# Side-chain replacements in a nanobody against a Lactobacillus substrate-binding domain-containing protein

Target, a substrate-binding domain-containing protein from Lactobacillus: MGRKKKIIIIAGAKEDYYPISDRIKGMIRVFNTFDSKFDLRSLSASDSIIAKKIAILQFLKDDKYDAICCTDDITALLAKECADYLGKVPLITGFDGSHLIQSLFPNLISARQHTKEIAELMCDLLLRQINDPSVSLESVYTLPVSLINQN

Starting binder, a nanobody numbered sequentially along its chain: QVQLQESGGGLVQAGGSLRLSCAASEHTSSINAMGWFRQAPGKEREFVAAIIWLVDSPYYADSVKGRFTISRDNAKRTQYLQMSSLKPEDTAVYYCAAATGDIRLSYADDYDYWGQGTQVTVSS

Computed backbone of the complex, before any changes:
Amino acid sequence: MGRKKKIIIIAGAKEDYYPISDRIKGMIRVFNTFDSKFDLRSLSASDSIIAKKIAILQFLKDDKYDAICCTDDITALLAKECADYLGKVPLITGFDGSHLIQSLFPNLISARQHTKEIAELMCDLLLRQINDPSVSLESVYTLPVSLINQN
Amino acid sequence: QVQLQESGGGLVQAGGSLRLSCAASEHTSSINAMGWFRQAPGKEREFVAAIIWLVDSPYYADSVKGRFTISRDNAKRTQYLQMSSLKPEDTAVYYCAAATGDIRLSYADDYDYWGQGTQVTVSS
């Protein structure tokens, strides 16, 4: 049976949050490249956890999704709880690689930012400027992320 | 229900510009994308451009990249297609479309609502 796979993107906040918007655009670029069908829904960052769960249940109840792509690990955890309640087992991905969320959702596929190394670089660049105001710094510095996949 | 109303079509000389507008009669939180398709006489309807509503993210057919710009005004529930450097080959009826479910952006069958179309004619 050639049932088409269904994908939903769940944004943990409205699109005007820059990191969230870029994560969504990246997902859409990939799905569009592979002609994959996708749905897109967002949560309100100010909503209570209960209100967010009710919204996610609404997103999931009327459709069967094979994958849920979340813009952040907290949204991914809520989506897992809602899917479990509905008796569904989609693949779920997040973003942040939060150690706390990983302990609660060990199989979550997520991208981990190395926040300590980011802070170290920022402070190093600041000290270079303080010590030599004429120093020439790059306009963009790139640090790697890690993909966390314990499946 | 979403009703779509296009405007802005007309006759223009090659190299000229036109701006198409498409207003939605009712804004719902379920619109995932809005787009433009066009159909020339004797040809199949072809994808022109789409915008992912939530993130204001545009996508274009290769034939119009660099010449056309799609945008939105969320408060007015309106999308726009700014067409520049128009060619006679751009002559077609242009249709506004909206999708409320899962979608492949360039696939007309995935769009749930359609406008009546507006004629764009580019003379040489």

Every structure and binding outcome described here was predicted by computation, and none was measured.

Round 1. Binder replacements I52->W, I103->Y and R104->D drew a prediction of weaker binding than the starting design. They put aromatic rings into CDR2 and CDR3 and reversed a charge in CDR3. Neither design could be placed reliably on the target, so no contact explained the difference. The starting design remained the current lead.

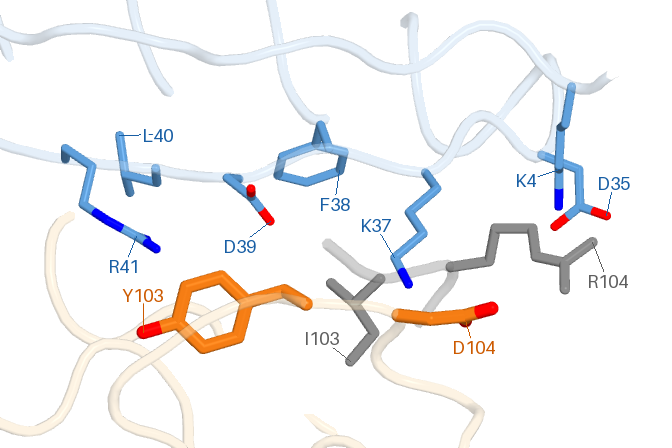
Binder replacements I103->Y and R104->D near target K4, D35, K37, F38 and D39, with old side chains gray, new ones orange and target residues blue. Here and below, any dashes link polar atoms that lie close in one sampled model; the text counts only contacts that most of the models share.

Round 2. For I52->Y with R104->D, the model expected binding to fall. The pose was again uncertain, and the pair was dropped. As in round 1, an aromatic residue at binder position 52 came together with an acid at 104, so their effects could not be separated.

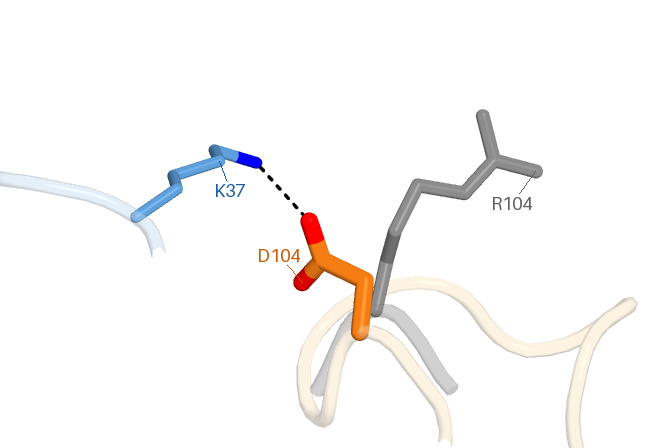
Binder replacement R104->D near target K37, with the old binder laid onto the new pose.

Round 3. The L105->E variant was predicted to bind about as well as the current lead. Exchanging a hydrophobic CDR3 side chain for an acidic one is a large chemical change, but with neither design convincingly docked, the tie said little about the position. L105 was retained.

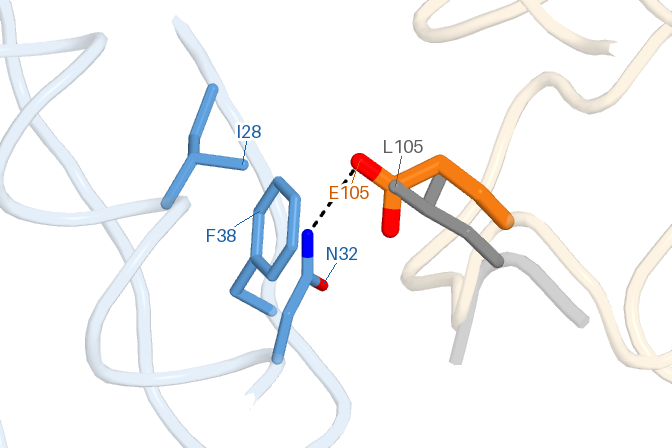
Binder replacement L105->E near target I28, N32 and F38.

Round 4. According to the model, N32->R, L54->G and L105->F together weakened the interface. The binder gained a positive charge in CDR1, lost a side chain in CDR2 and acquired a ring in CDR3. No dependable pose emerged to show which change mattered, and none was kept.

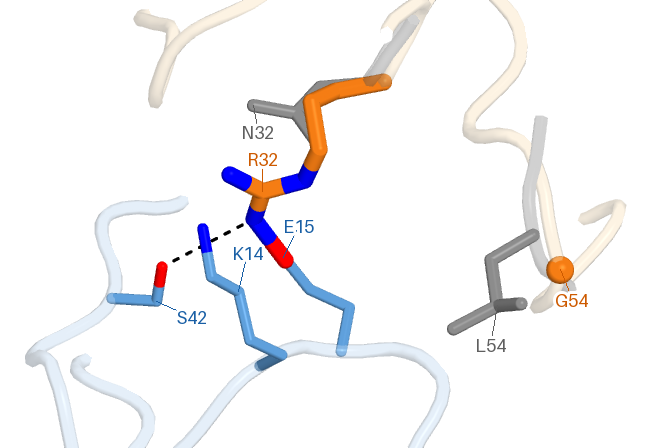
Binder replacements N32->R and L54->G near target K14, E15 and S42, with the old binder laid onto the new pose.

Round 5. When D102->V was introduced, the predicted complex was weaker. Valine removed a negative charge from CDR3 and put a branched hydrophobic group close to the backbone. The binder's placement was still unresolved, leaving the cause unknown, and D102 stayed.

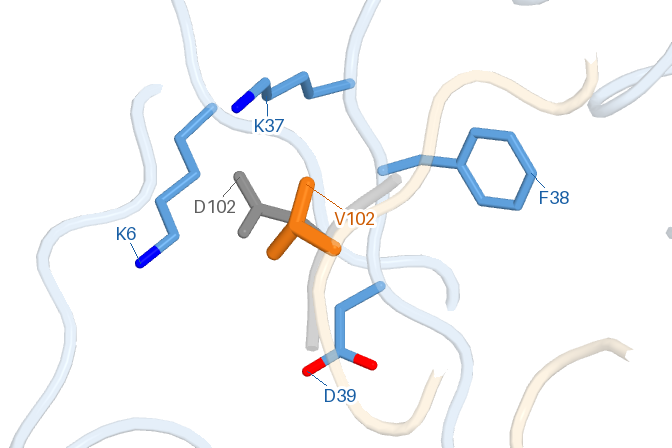
Binder replacement D102->V near target K6, K37, F38 and D39.

Round 6. Introduced into the binder, N32->S and S106->R lowered the predicted affinity. One shortened a polar CDR1 side chain, and the other added a long, positively charged one to CDR3. There were no trustworthy contacts by which to judge either, and the starting design remained the current lead.

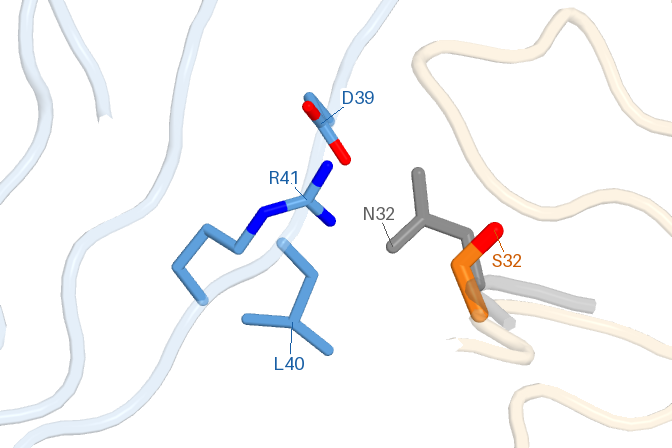
Binder replacement N32->S near target D39, L40 and R41.

Round 7. For I103->L, the prediction was better binding. The binder now took a well-defined pose, in which L103 of CDR3 packed against target F38 and formed a backbone-to-backbone hydrogen bond with it. F38 lies in a strand, so this resembled the pairing at the edge of a sheet, reinforced by hydrophobic contact. Isoleucine has the same backbone groups, and the contacts did not establish why its isomer did better here. The variant became the current lead.

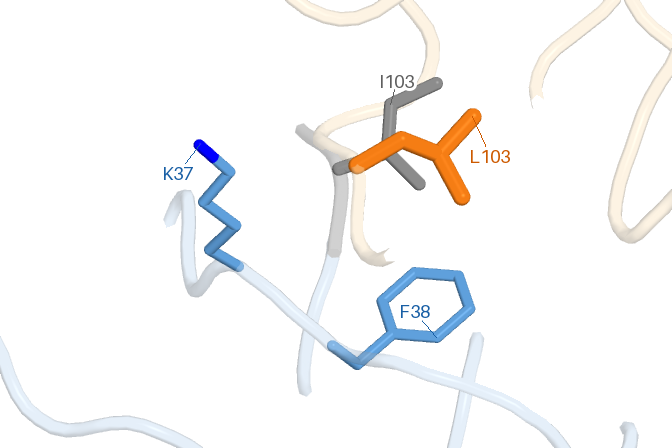
Binder replacement I103->L near target K37 and F38.

Round 8. For D102->G, the model expected binding to fall. Binder D102 had rested against K37, F38 and D39 of the target strand, whereas the glycine variant had no reliable pose. Losing the side chain may have removed useful packing and loosened the backbone next to binder L103. The replacement was discarded.

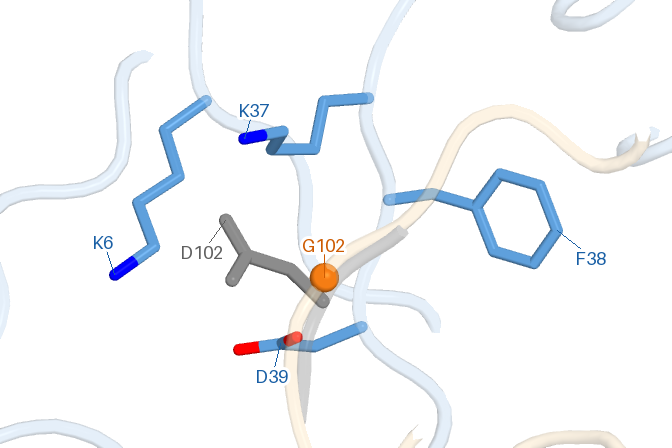
Binder replacement D102->G near target K6, K37, F38 and D39.

Round 9. The D102->A variant was predicted to bind more tightly than the current lead, and replaced it. Where the aspartate had touched target K37, F38 and D39, alanine packed against K6, K37 and F38. A methyl group plausibly preserved packing while removing a negative charge beside target D39. Glycine may have offered too little and valine too much bulk, although valine had been tried in an earlier background.

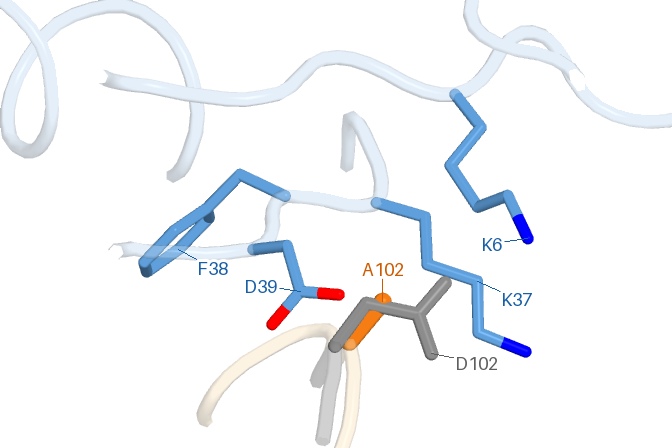
Binder replacement D102->A near target K6, K37, F38 and D39.

Round 10. In the model, G101->L, L105->Y and Y107->F greatly weakened the interface. In the current lead's CDR3, G101 grazed target D39, L105 lay against target N32 and F38, and Y107 packed against and hydrogen-bonded to target D35. The variant lost its defined pose. Crowding at 101 or 105 and removal of the tyrosine hydroxyl were all possible causes, and all three replacements were set aside.

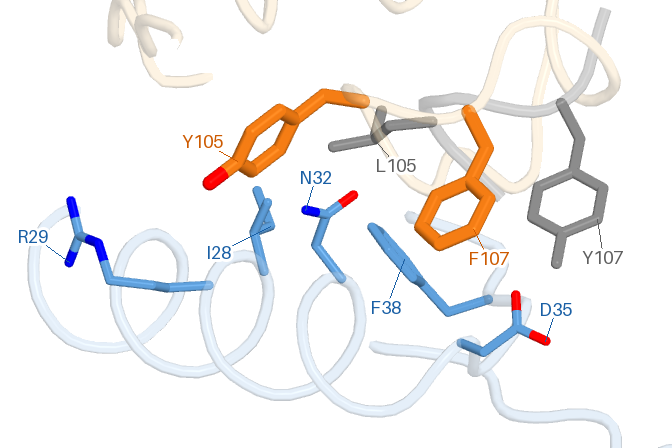
Binder replacements L105->Y and Y107->F near target I28, R29, N32, D35 and F38.

Round 11. When L54->M was introduced, the predicted complex was tighter. In CDR2, leucine had packed only against target L40. Methionine kept that contact and also reached R41 and S42 farther along the strand, as well as E15 in a loop. Its longer, unbranched side chain probably followed this partly polar surface more closely. M54 was carried forward.

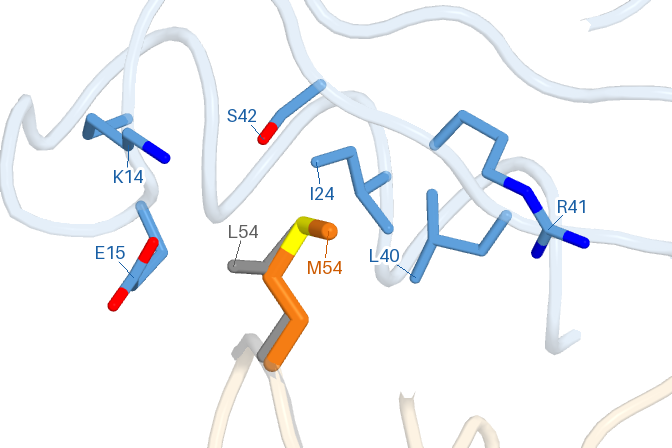
Binder replacement L54->M near target E15, L40, R41 and S42.

Round 12. Introduced together into CDR3, S106->R and Y107->R improved the predicted affinity. Binder S106 had made no lasting contact, but R106 hydrogen-bonded to target N32, a helix residue, including its backbone. R107 still packed against target D35 and exchanged the tyrosine's hydrogen bond for a salt bridge. These polar contacts apparently outweighed the loss of a backbone hydrogen bond from binder A102 to target D39. Both arginines entered the current lead, although S106->R had fared poorly in round 6, with a different partner and background.

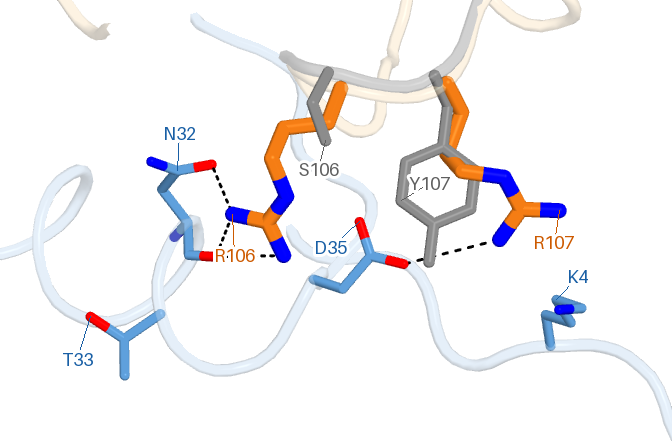
Binder replacements S106->R and Y107->R near target K4, N32, T33 and D35.

Round 13. For A108->S, the prediction was essentially no difference. Neither side chain at this CDR3 position engaged the target consistently, so the added hydroxyl presumably found no partner there. A108 was retained.

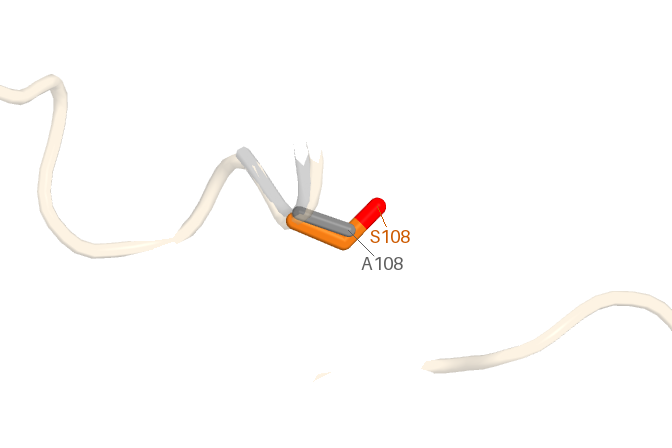
Binder replacement A108->S, with no target residue close enough to be drawn.

Round 14. For R106->N, the model expected binding to fall sharply. The arginine's hydrogen bonds to target N32 disappeared, and asparagine only brushed target D35. Neighbouring contacts also shifted: binder A102 lost its packing against target K37 and D39, and binder R107 its packing against D35. A restored backbone hydrogen bond from A102 to D39 and a new salt bridge from binder R104 to D35 did not compensate. Asparagine, like the original serine, was probably too short to reach the helix. R106 stayed.

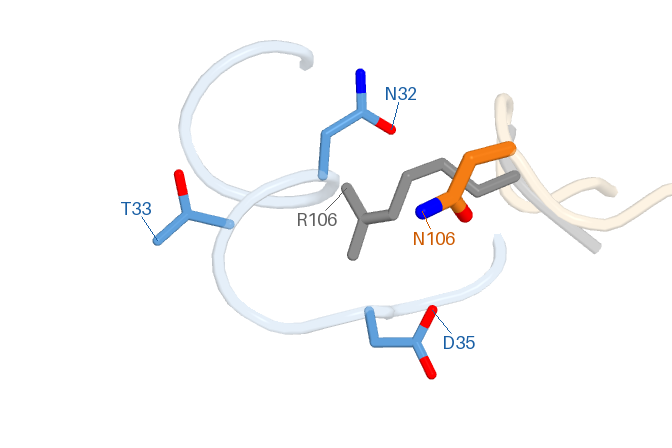
Binder replacement R106->N near target N32, T33 and D35.

Round 15. The variant carrying N32->Y, T100->Y and L105->F was predicted to bind far less tightly than the current lead. Binder N32 in CDR1 had hydrogen-bonded to target D39, while in CDR3, T100 had lightly touched target R41 and L105 had packed against target N32 and F38. With the rings in place, no reliable pose remained, perhaps through crowding. Every variant with an aromatic residue at 105 had fared worse, but always alongside other replacements. The current lead was unchanged.

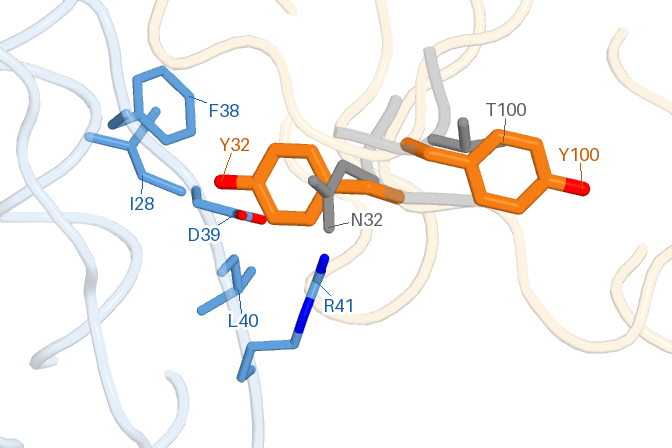
Binder replacements N32->Y and T100->Y near target I28, F38, D39, L40 and R41, with the variant laid onto the earlier design's pose.

Round 16. The model indicated that S30->Q, W53->V and S57->D strengthened the interface. In CDR1, Q30 just reached target R41, where serine had made no stable contact. In CDR2, neither residue at 53 engaged the target steadily, and D57 packed against target K25 as serine had. The opposite charges may have helped, though no salt bridge was seen. Binder Y59 gained packing and a hydrogen bond to the backbone at target R29, while binder I52 lost contact with F38, suggesting that CDR2 had settled differently against the helix. All three were carried forward, with no way to credit any one.

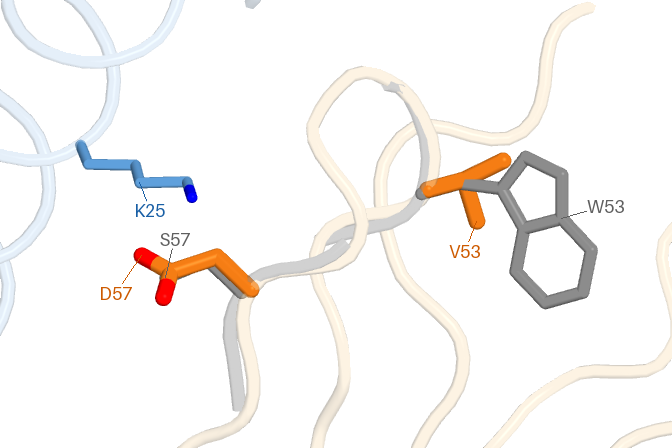
Binder replacements S57->D and W53->V, with target K25.

Round 17. When Q30->S, N32->I and L103->I were introduced, predicted binding was about the same. Binder position 30 lost its faint contact with target R41, and binder I32 packed against target D39 in place of the asparagine's hydrogen bond. I103 kept both the backbone hydrogen bond and the packing with target F38. The advantage of leucine in round 7 therefore seemed to depend on context, unless the other replacements masked it. The current lead was retained.

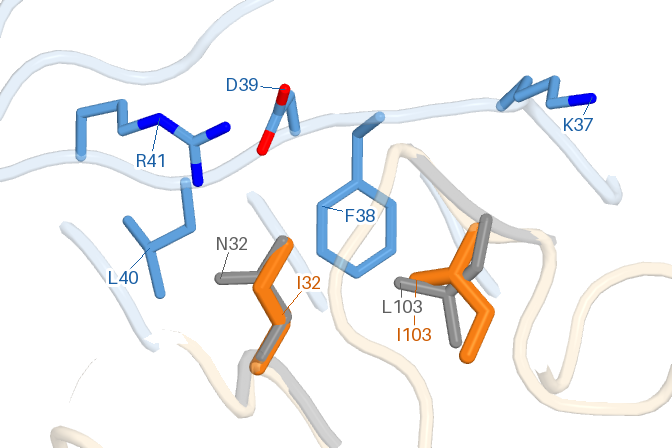
Binder replacements L103->I and N32->I near target K37, F38, D39, L40 and R41.

The best design was that of round 16, which carried S30->Q, W53->V, L54->M, S57->D, D102->A, I103->L, S106->R and Y107->R. It had a confidently modelled interface and was predicted to bind far better than the starting design.

Final binder: QVQLQESGGGLVQAGGSLRLSCAASEHTSQINAMGWFRQAPGKEREFVAAIIVMVDDPYYADSVKGRFTISRDNAKRTQYLQMSSLKPEDTAVYYCAAATGALRLRRADDYDYWGQGTQVTVSS

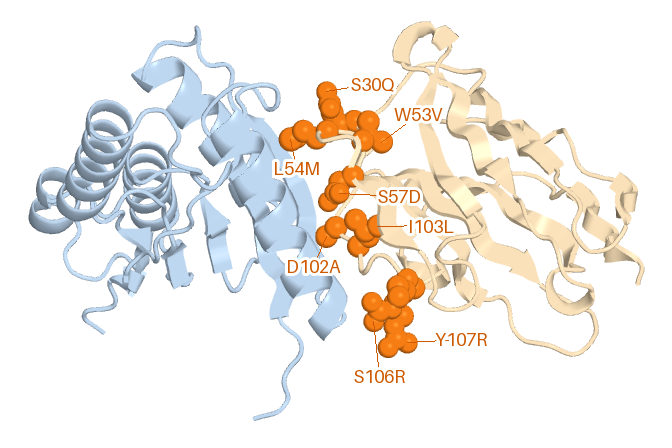
The whole final complex, with the target pale blue, the binder pale orange and the side chains that differ from the start as orange spheres.

The predictions favored a binder that spanned the target strand from K37 to S42 and the helix from S21 to N32. Along the strand, they favored a small, uncharged alanine at binder position 102, an aliphatic residue at 103 pairing its backbone with target F38, and a flexible methionine at 54 covering target L40 to S42. Binder L105 bridged target F38 and N32, and binder D110 formed a salt bridge with target K37. Binder N32 hydrogen-bonded to target D39, although that bond appeared dispensable.

At the helix and the adjoining loop, the predictions favored long, positively charged hydrogen-bond donors. The clearest case was R106, reaching target N32, with R107 beside it pairing with target D35. CDR2 covered the rest of the helix, with I52 on target I28, V55 on S21, I24 and K25, D57 on K25, and Y59 on I28, R29 and N32.

The predictions disfavored glycine or valine at binder position 102 and, strongly, shortening R106 to asparagine. Aromatic residues at 52 or 105 and aspartate at 104 also accompanied poorer predicted binding, but only in combinations. Binder R104 packed against target D35, S36 and K37 while lying close to the like charges of K4 and K37, so the best side chain there remained an open question.